Side-chain swaps in a minibinder against a gamma-glutamylcyclotransferase family protein

The starting design was a helical minibinder of 82 residues that rested, mainly through its first and third helices and both chain ends, against a gamma-glutamylcyclotransferase family protein from an unclassified Pseudoalteromonas. All structures and changes in binding were computed, and none was measured in the laboratory.

Target sequence: MTQYYFAFGSNMSAQRLGERLPDAQRVGVAHLPGYRLGFDMLSLDGSGKYTIHRDSDASVYGVVWLLDVEQQEFLHQIEGPRYDVEHIEVTLVDQQEQVRAYCYIANTLDQVALPFDWYLQHVYRGAQEASLPQHYIAEIGRQASIEDLNRERHLREMQIHADQVEKGGS

Starting binder: MLMTKKERKETMKLAKKLFKKYGGKVMKVFLQSQHKKLTGQLAILDALEEKYGLANDKDFQKFKSKVQKAKNKVDYVLGQFD

Backbone model:
């Protein structure tokens, strides 16, 4: 069964998601009121990863993708057991239409966890690519982050965004 | 040494087939084991290269490159998990 998937973290980036699911169909930008974006999902590597929390004064923006069963199954394995699959109603901004999508919400939290800088870059660049509201992009940019001491991982993760710069530079 | 876009695409295509067949938990354990093995092999190859002056030995460098490329692929797929 094909489903809408609401990505509000690193999978908002077409470059990053395209590494995992090159055939994923982008539906559009969506708005989820009553939640705030967080980076306090505790990853196995000790860093913080994305989640959302109820917050009546906030909103989350993201990108909706249309995924087939195989794409969903693969993504579930990648995201791992520290996320729960939840269904939510989001509003497609361009269509002004509410759709039901699934998303990943952390079940393992650590309020002192911070994202690696390369991870935050995935989220930040995804928000820029999607042309999310500037104040939302700026809020992501103010998120505190830490250096990844695994320098090989840092370079590998940052490389996927270099393809866009190289295309522009030719 | 970074992977090209083509190498990343081909590696992920194979990884997806294996994940579908064996599941992500099994594949993560296997890839973690391969990471440790390949890291150790590269350390040994670096030591041999220095000891025997193999920097310009064409066959040795070709072999070392193959091991490095295998490690790059393993690390790329491992990097996809949580």
């Amino acid at each position: 069964m094909t489903q809408y998937y609401f990505a509000f973290g690193s999978n908002m980036s077409a470059q990053r998601l395209g590494e995992r699911l090159p055939d994923a169909q982008r539906v559009g930008v969506a708005h989820l009121p009553g939640y705030r974006l967080g980076f306090d999902m505790l990853s196995l590597d000790g860093s913080g990863k994305y989640t959302i929390h109820r917050d009546s004064d906030a909103s989350v923006y993201g990108v909706v993708w249309l995924l087939d069963v195989e794409q969903q199954e693969f993504l579930h394995q990648i995201e791992g057991p520290r996320y729960d699959v939840e269904h939510i109603e989001v509003t497609l901004v361009d269509q002004q239409e509410q759709v039901r999508a699934y998303c990943y919400i952390a079940n393992t939290l650590d309020q002192v966890a911070l994202p690696f800088d390369w991870y935050l870059q995935h989220v930040y660049r995804g928000a820029q690519e999607a042309s999310l509201p500037q104040h939302y992009i700026a809020e992501i940019g103010r998120q505190a982050s830490i250096e990844d001491l695994n320098r090989e991982r840092h370079l590998r993760e940052m490389q996927i965004h270099a393809d866009q710069v190289e295309k522009g530079g030719s | 040494m970074l992977m090209t876009k083509k190498e990343r695409k081909e590696t992920m295509k194979l990884a997806k087939k294996l994940f579908k067949k064996y599941g992500g938990k099994v594949m993560k354990v296997f890839l973690q084991s391969q990471h440790k093995k390949l890291t150790g092999q590269l350390a040994i190859l670096d030591a041999l290269e220095e000891k025997y002056g193999l920097a310009n030995d064409k066959d040795f460098q070709k072999f070392k490159s193959k091991v490095q490329k295998a490690k790059n692929k393993v690390d790329y797929v491992l990097g996809q998990f949580d």

On the binder's first helix, Arg8 formed salt bridges with target Glu19 and Asp163, while Met12, Lys16 and Phe19 gathered around target Phe74. On the third, Tyr76 hydrogen-bonded to target Glu19, and Gln80 to target Arg20. The terminal Asp82 reached target Ser43 and Ile78. This design was the initial baseline.

The design with isoleucine in place of Lys28 and asparagine in place of Phe81 was predicted to bind far worse and was dropped. Lys28, on the second helix, had only grazed target Leu44, and Phe81, in the tail, target Gln77 and Ile78. No reliable binding arrangement emerged, and such faint contacts did not explain the loss.

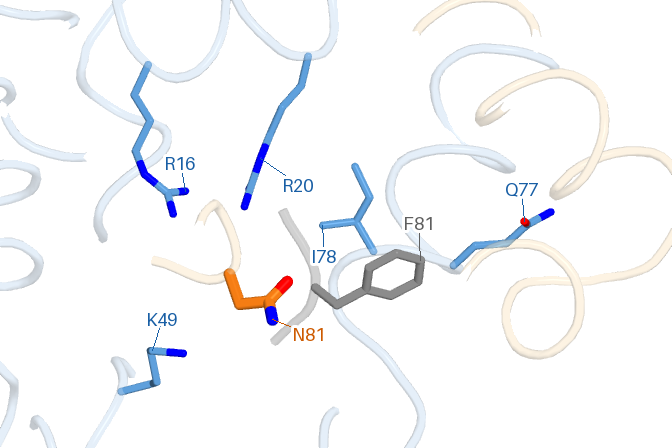
Asparagine (orange) in place of binder Phe81 (gray), overlaid on the baseline pose, with target Arg20, Gln77 and Ile78 (blue). In every panel, a dashed line is a polar contact in that particular model; the text follows the consensus of the predictions, so the two can differ.

With valine in place of Phe19 and tryptophan in place of Asp75, the binder was expected to bind far less avidly. Phe19 had leaned on target Phe74, while Asp75, on the third helix, had faced the like charge of target Glu152. The variant could not be placed with confidence, so any relief of repulsion was perhaps outweighed by lost packing or added bulk.

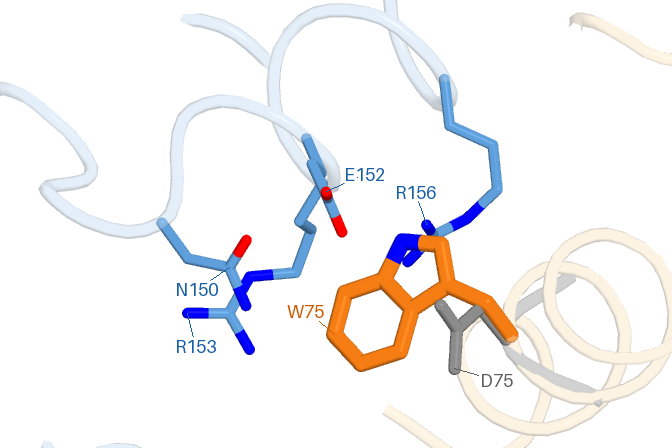
Tryptophan in place of binder Asp75, overlaid on the baseline pose near target Glu152 and Arg156.

With glutamate in place of Arg8 and proline in place of Asp82, predicted affinity sank far below the baseline. The complex was uncertain, but glutamate would face the acidic former partners of Arg8, and proline lacks the amide hydrogen that Asp82 may have offered the backbone of target Ile78.

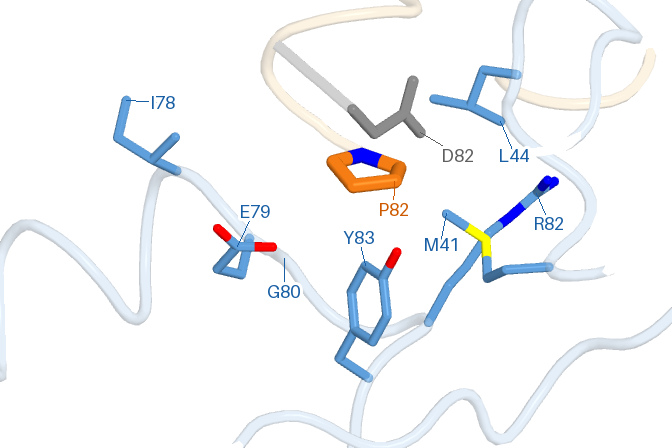
Proline in place of binder Asp82, with target Leu44, Ile78 and Arg82.

Under aspartate in place of Tyr76 and threonine in place of Asp82, the modelled interface became far weaker, with no dependable pose. Tyr76 had bonded to target Glu19 and lain against target Arg156, roles that a short acid would probably fill poorly. The terminal contacts may also have suffered.

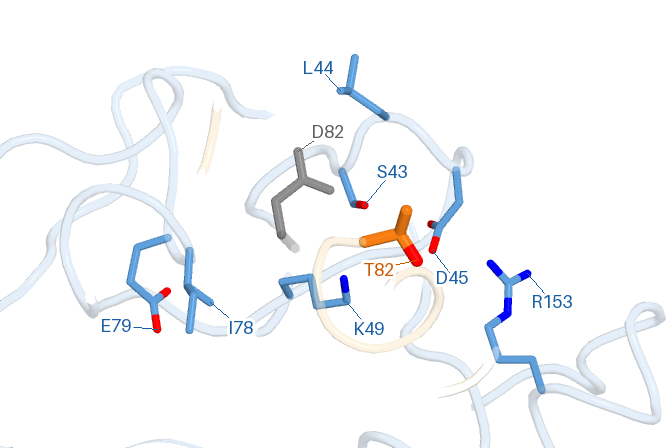
Threonine in place of binder Asp82, overlaid on the baseline pose near target Ser43, Leu44 and Ile78.

Introducing arginine in place of Lys20 and alanine in place of Gly24 had little effect on predicted binding, and the baseline stood. Arginine preserved the first helix's salt bridge to target Glu70. Alanine, on the second helix, nestled against target Gln77, where glycine had made a backbone hydrogen bond. Elsewhere, Phe81 gained packing on target Phe74 and Ile78 as Gln80 and Asp82 lost contacts with the latter, changes that may have cancelled.

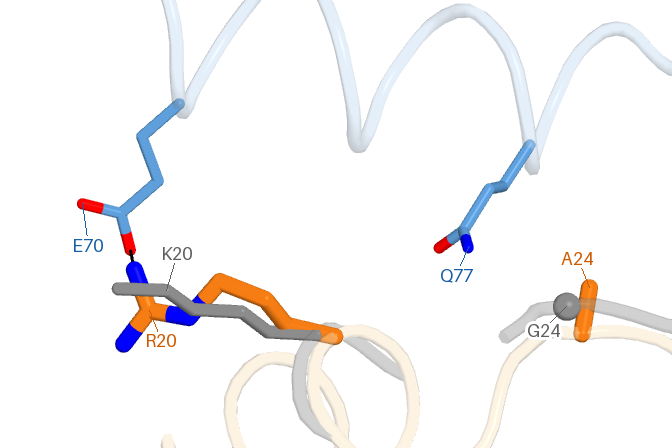
Arginine in place of binder Lys20 and alanine in place of Gly24, with target Glu70 and Gln77.

The design with valine in place of Arg8 and leucine in place of Asp75 was discarded, its computed binding far worse and its placement unresolved. Leucine removed the like charge near target Glu152, but valine could not replace the arginine's salt bridges, plausibly the greater cost.

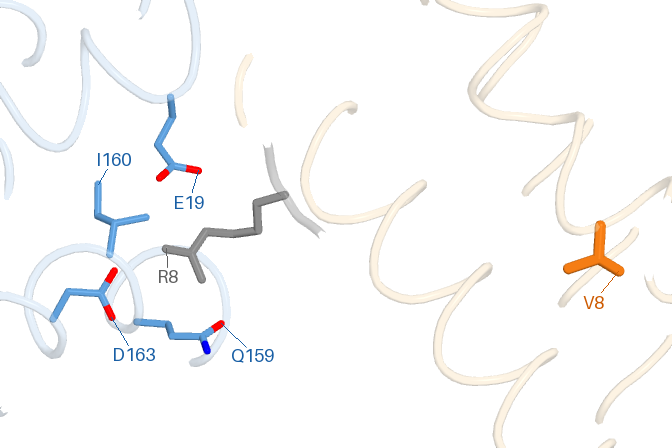
Valine in place of binder Arg8, overlaid on the baseline pose near target Glu19 and Asp163.

With tyrosine in place of both Arg8 and Met12, the binder was predicted to hold the target far less avidly and found no convincing pose. One swap removed the charge that had paired with target Glu19 and Asp163. The other put a rigid ring where flexible methionine had fitted against target Phe74, and either could have been responsible.

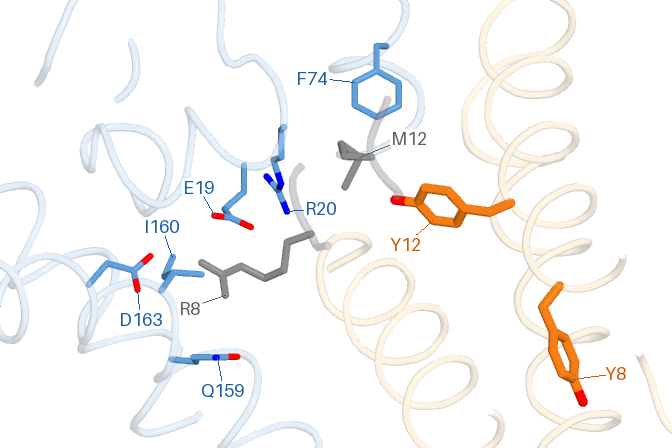
Tyrosines in place of binder Arg8 and Met12, overlaid on the baseline pose near target Glu19, Phe74 and Asp163.

For leucine in place of Gln80 and aspartate in place of Phe81, expected affinity fell far below the baseline. No trustworthy complex resulted. Leucine could not reproduce the side-chain hydrogen bond to target Arg20, and aspartate was probably a poor neighbour for hydrophobic target Ile78.

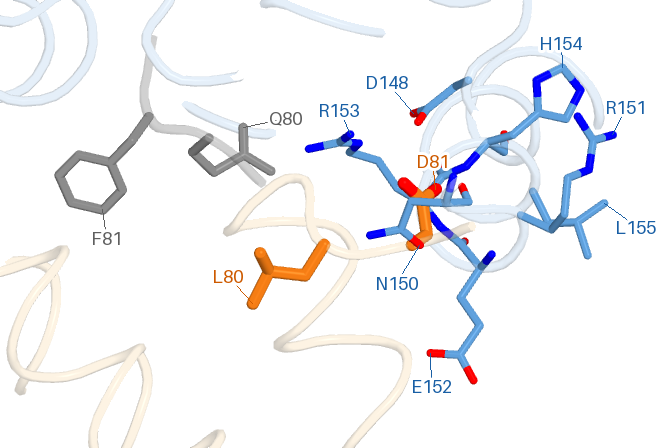
Leucine in place of binder Gln80 and aspartate in place of Phe81, overlaid on the baseline pose, with target Arg151, Glu152 and Arg153.

Under glutamate in place of Lys28 and threonine in place of Asp82, the predicted interface became stronger, and this design became the baseline. Where lysine had brushed target Leu44, Glu28 settled against it and formed a salt bridge with target Arg82, suggesting that an acid suited this site. Thr82 retained hydrogen bonding to target Ser43 and Ile78, added a backbone bond to target Leu44 and touched target Tyr83. Neither swap was isolated, though threonine's presence here pointed to the loss of Tyr76 as the earlier liability.

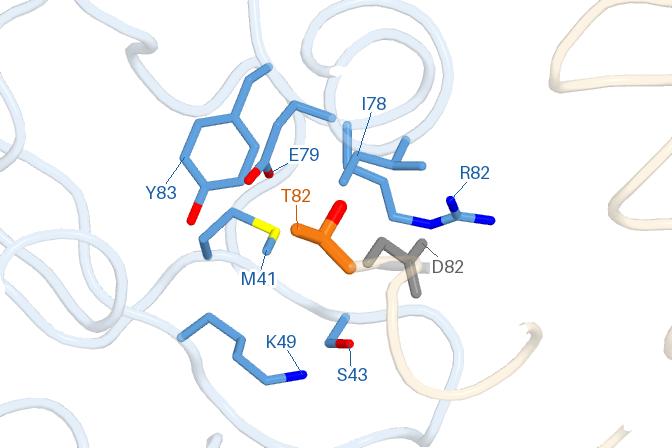
Threonine in place of binder Asp82, with target Ser43, Ile78 and Tyr83.

Introduced into this binder, glycine in place of Lys16 and tyrosine in place of Thr82 greatly impaired modelled binding. Glycine scarcely reached target Phe74 and lost the lysine's hydrogen bond to the backbone of target Arg20. Tyrosine rested on target Leu44 without the threonine's hydrogen bonds, perhaps being too large to seat the tail.

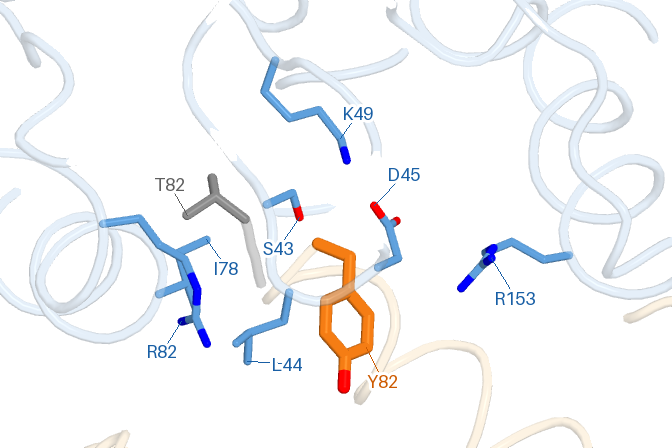
Tyrosine in place of binder Thr82, with target Ser43, Leu44 and Ile78.

The design with threonine in place of Leu2 and glutamate in place of Asp75 was predicted to bind far worse and was set aside. Leu2, in the opening loop, had packed against target Gln159, whereas threonine made no lasting contact. Glu75 gained a salt bridge to target Arg156 but remained near target Glu152, so lost packing or continued repulsion may have outweighed the gain.

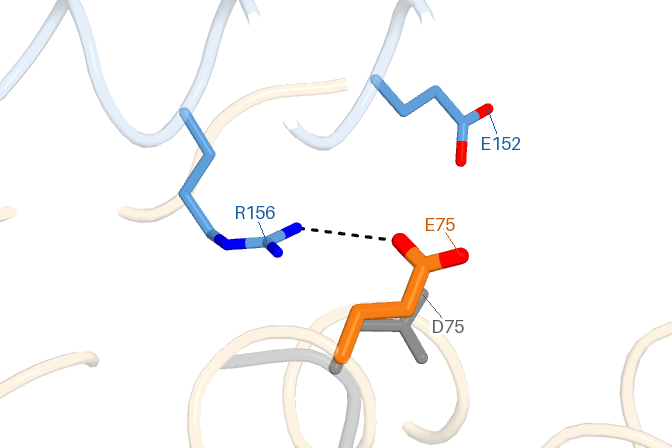
Glutamate in place of binder Asp75, with target Glu152 and Arg156.

With valine in place of Phe19 and tyrosine in place of Phe81, the binder was expected to bind much as before, and neither swap was kept. Valine still met target Phe74, trading target Ile78 for Gln77, while tyrosine maintained the ring's packing on target Ile78. This tolerance made tryptophan at position 75 the likelier culprit in the earlier Val19 design.

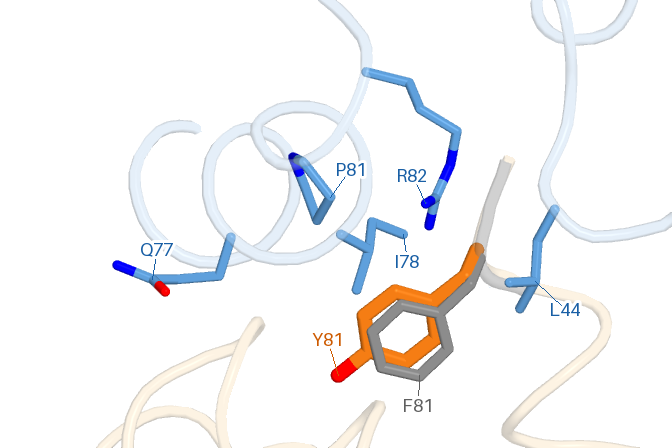
Tyrosine in place of binder Phe81, with target Leu44, Gln77 and Ile78.

With isoleucine in place of Phe19 and aspartate in place of Thr82, computed affinity rose above the baseline, and both swaps were carried forward. Isoleucine contacted target Phe74 and Gln77, as valine had. The restored Asp82 hydrogen-bonded to target Ser43, Leu44 and Ile78, lay against target Met41 and formed a salt bridge with target Arg82, which may have offset the nearby negative charge of target Glu79.

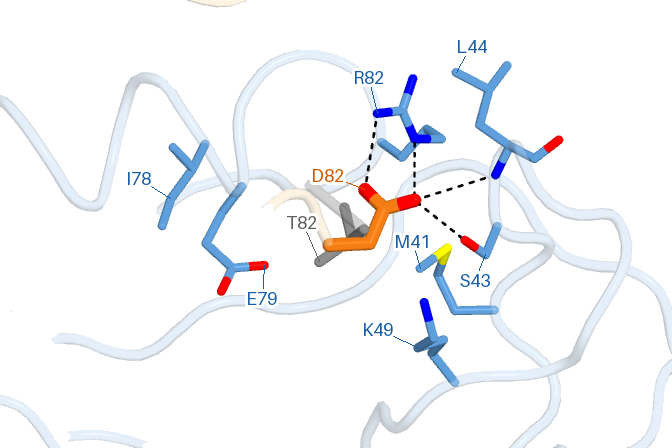
Aspartate in place of binder Thr82, with target Met41, Ser43, Glu79 and Arg82.

Under phenylalanine in place of Ile19 and glutamate in place of Lys21, the modelled interface grew stronger, giving a new baseline. The ring regained target Ile78 while keeping target Phe74 and Gln77. Position 21, on the first helix, had no persistent target contact before or after, so contacts did not explain any contribution it made.

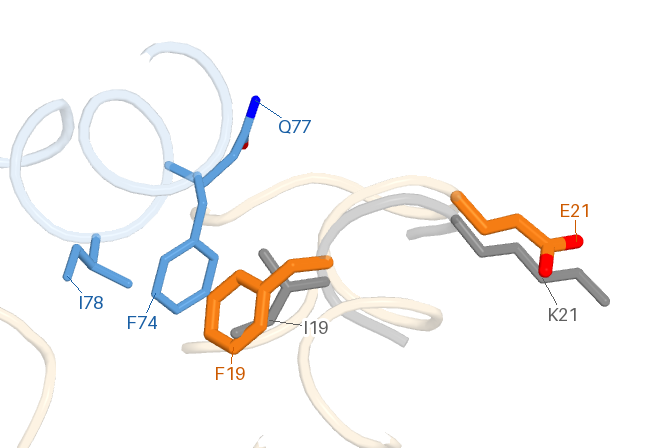
Phenylalanine in place of binder Ile19 and glutamate in place of Lys21, with target Phe74, Gln77 and Ile78.

Introducing arginine in place of Lys5 and glutamate in place of Tyr76 severely impaired predicted binding and left the pose in doubt. Arginine retained the first helix's positive charge that had lain beside target Lys167. Glutamate, like aspartate before it, removed the ring from target Arg156 and probably repelled target Glu19.

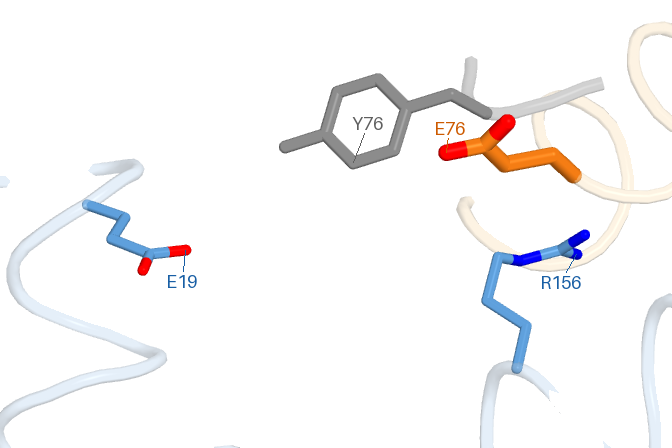
Glutamate in place of binder Tyr76, with target Glu19 and Arg156.

The design with aspartate in place of Tyr76 and tryptophan in place of Gly79 was rejected, with far worse expected binding and no credible placement. Besides sacrificing the tyrosine's contacts, it may have crowded the third helix, where glycine had skimmed target Arg16, Arg20 and Glu157.

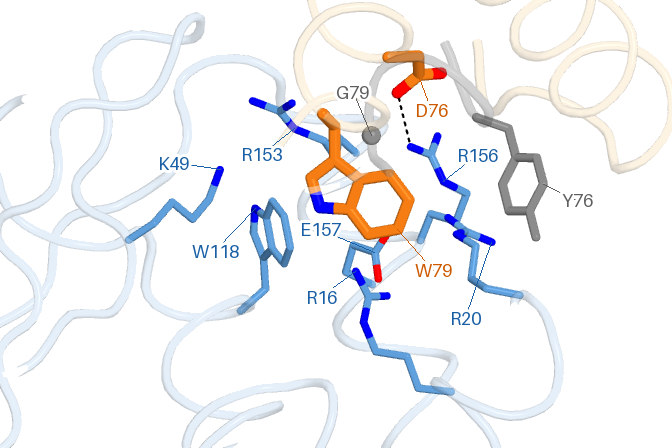
Aspartate in place of binder Tyr76 and tryptophan in place of Gly79, with target Arg16, Arg20, Arg156 and Glu157.

The best design overall was the one that restored Phe19 and added Glu21. It differed from the start only by glutamate in place of Lys21 and Lys28, yet formed a confidently modelled interface and was predicted to bind far better.

Final binder: MLMTKKERKETMKLAKKLFKEYGGKVMEVFLQSQHKKLTGQLAILDALEEKYGLANDKDFQKFKSKVQKAKNKVDYVLGQFD

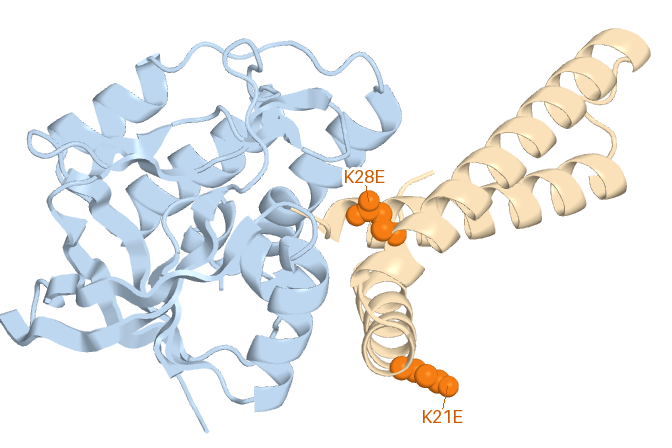
The final complex, with the target pale blue, the binder pale orange and binder Glu21 and Glu28 as orange spheres.

Because the swaps came in pairs, the preferences at single positions remained inferences. The predictions favored arginine at binder position 8 against target Glu19 and Asp163, tyrosine at 76 against target Glu19 and Arg156, glutamine at 80 for target Arg20, and leucine at 2 against target Gln159. Around target Phe74 and Ile78, they favored the binder's Met12 and Lys16, a hydrophobic side chain at 19 and an aromatic one at 81. Acids at binder positions 28 and 82 complemented target Arg82, while the role of Glu21 stayed unclear. The predictions weighed against designs that removed the positive charge at 8, put acids at 76 or a small polar residue at 81, stripped the side chain from 16, or placed bulky rings at 75, 79 or 82.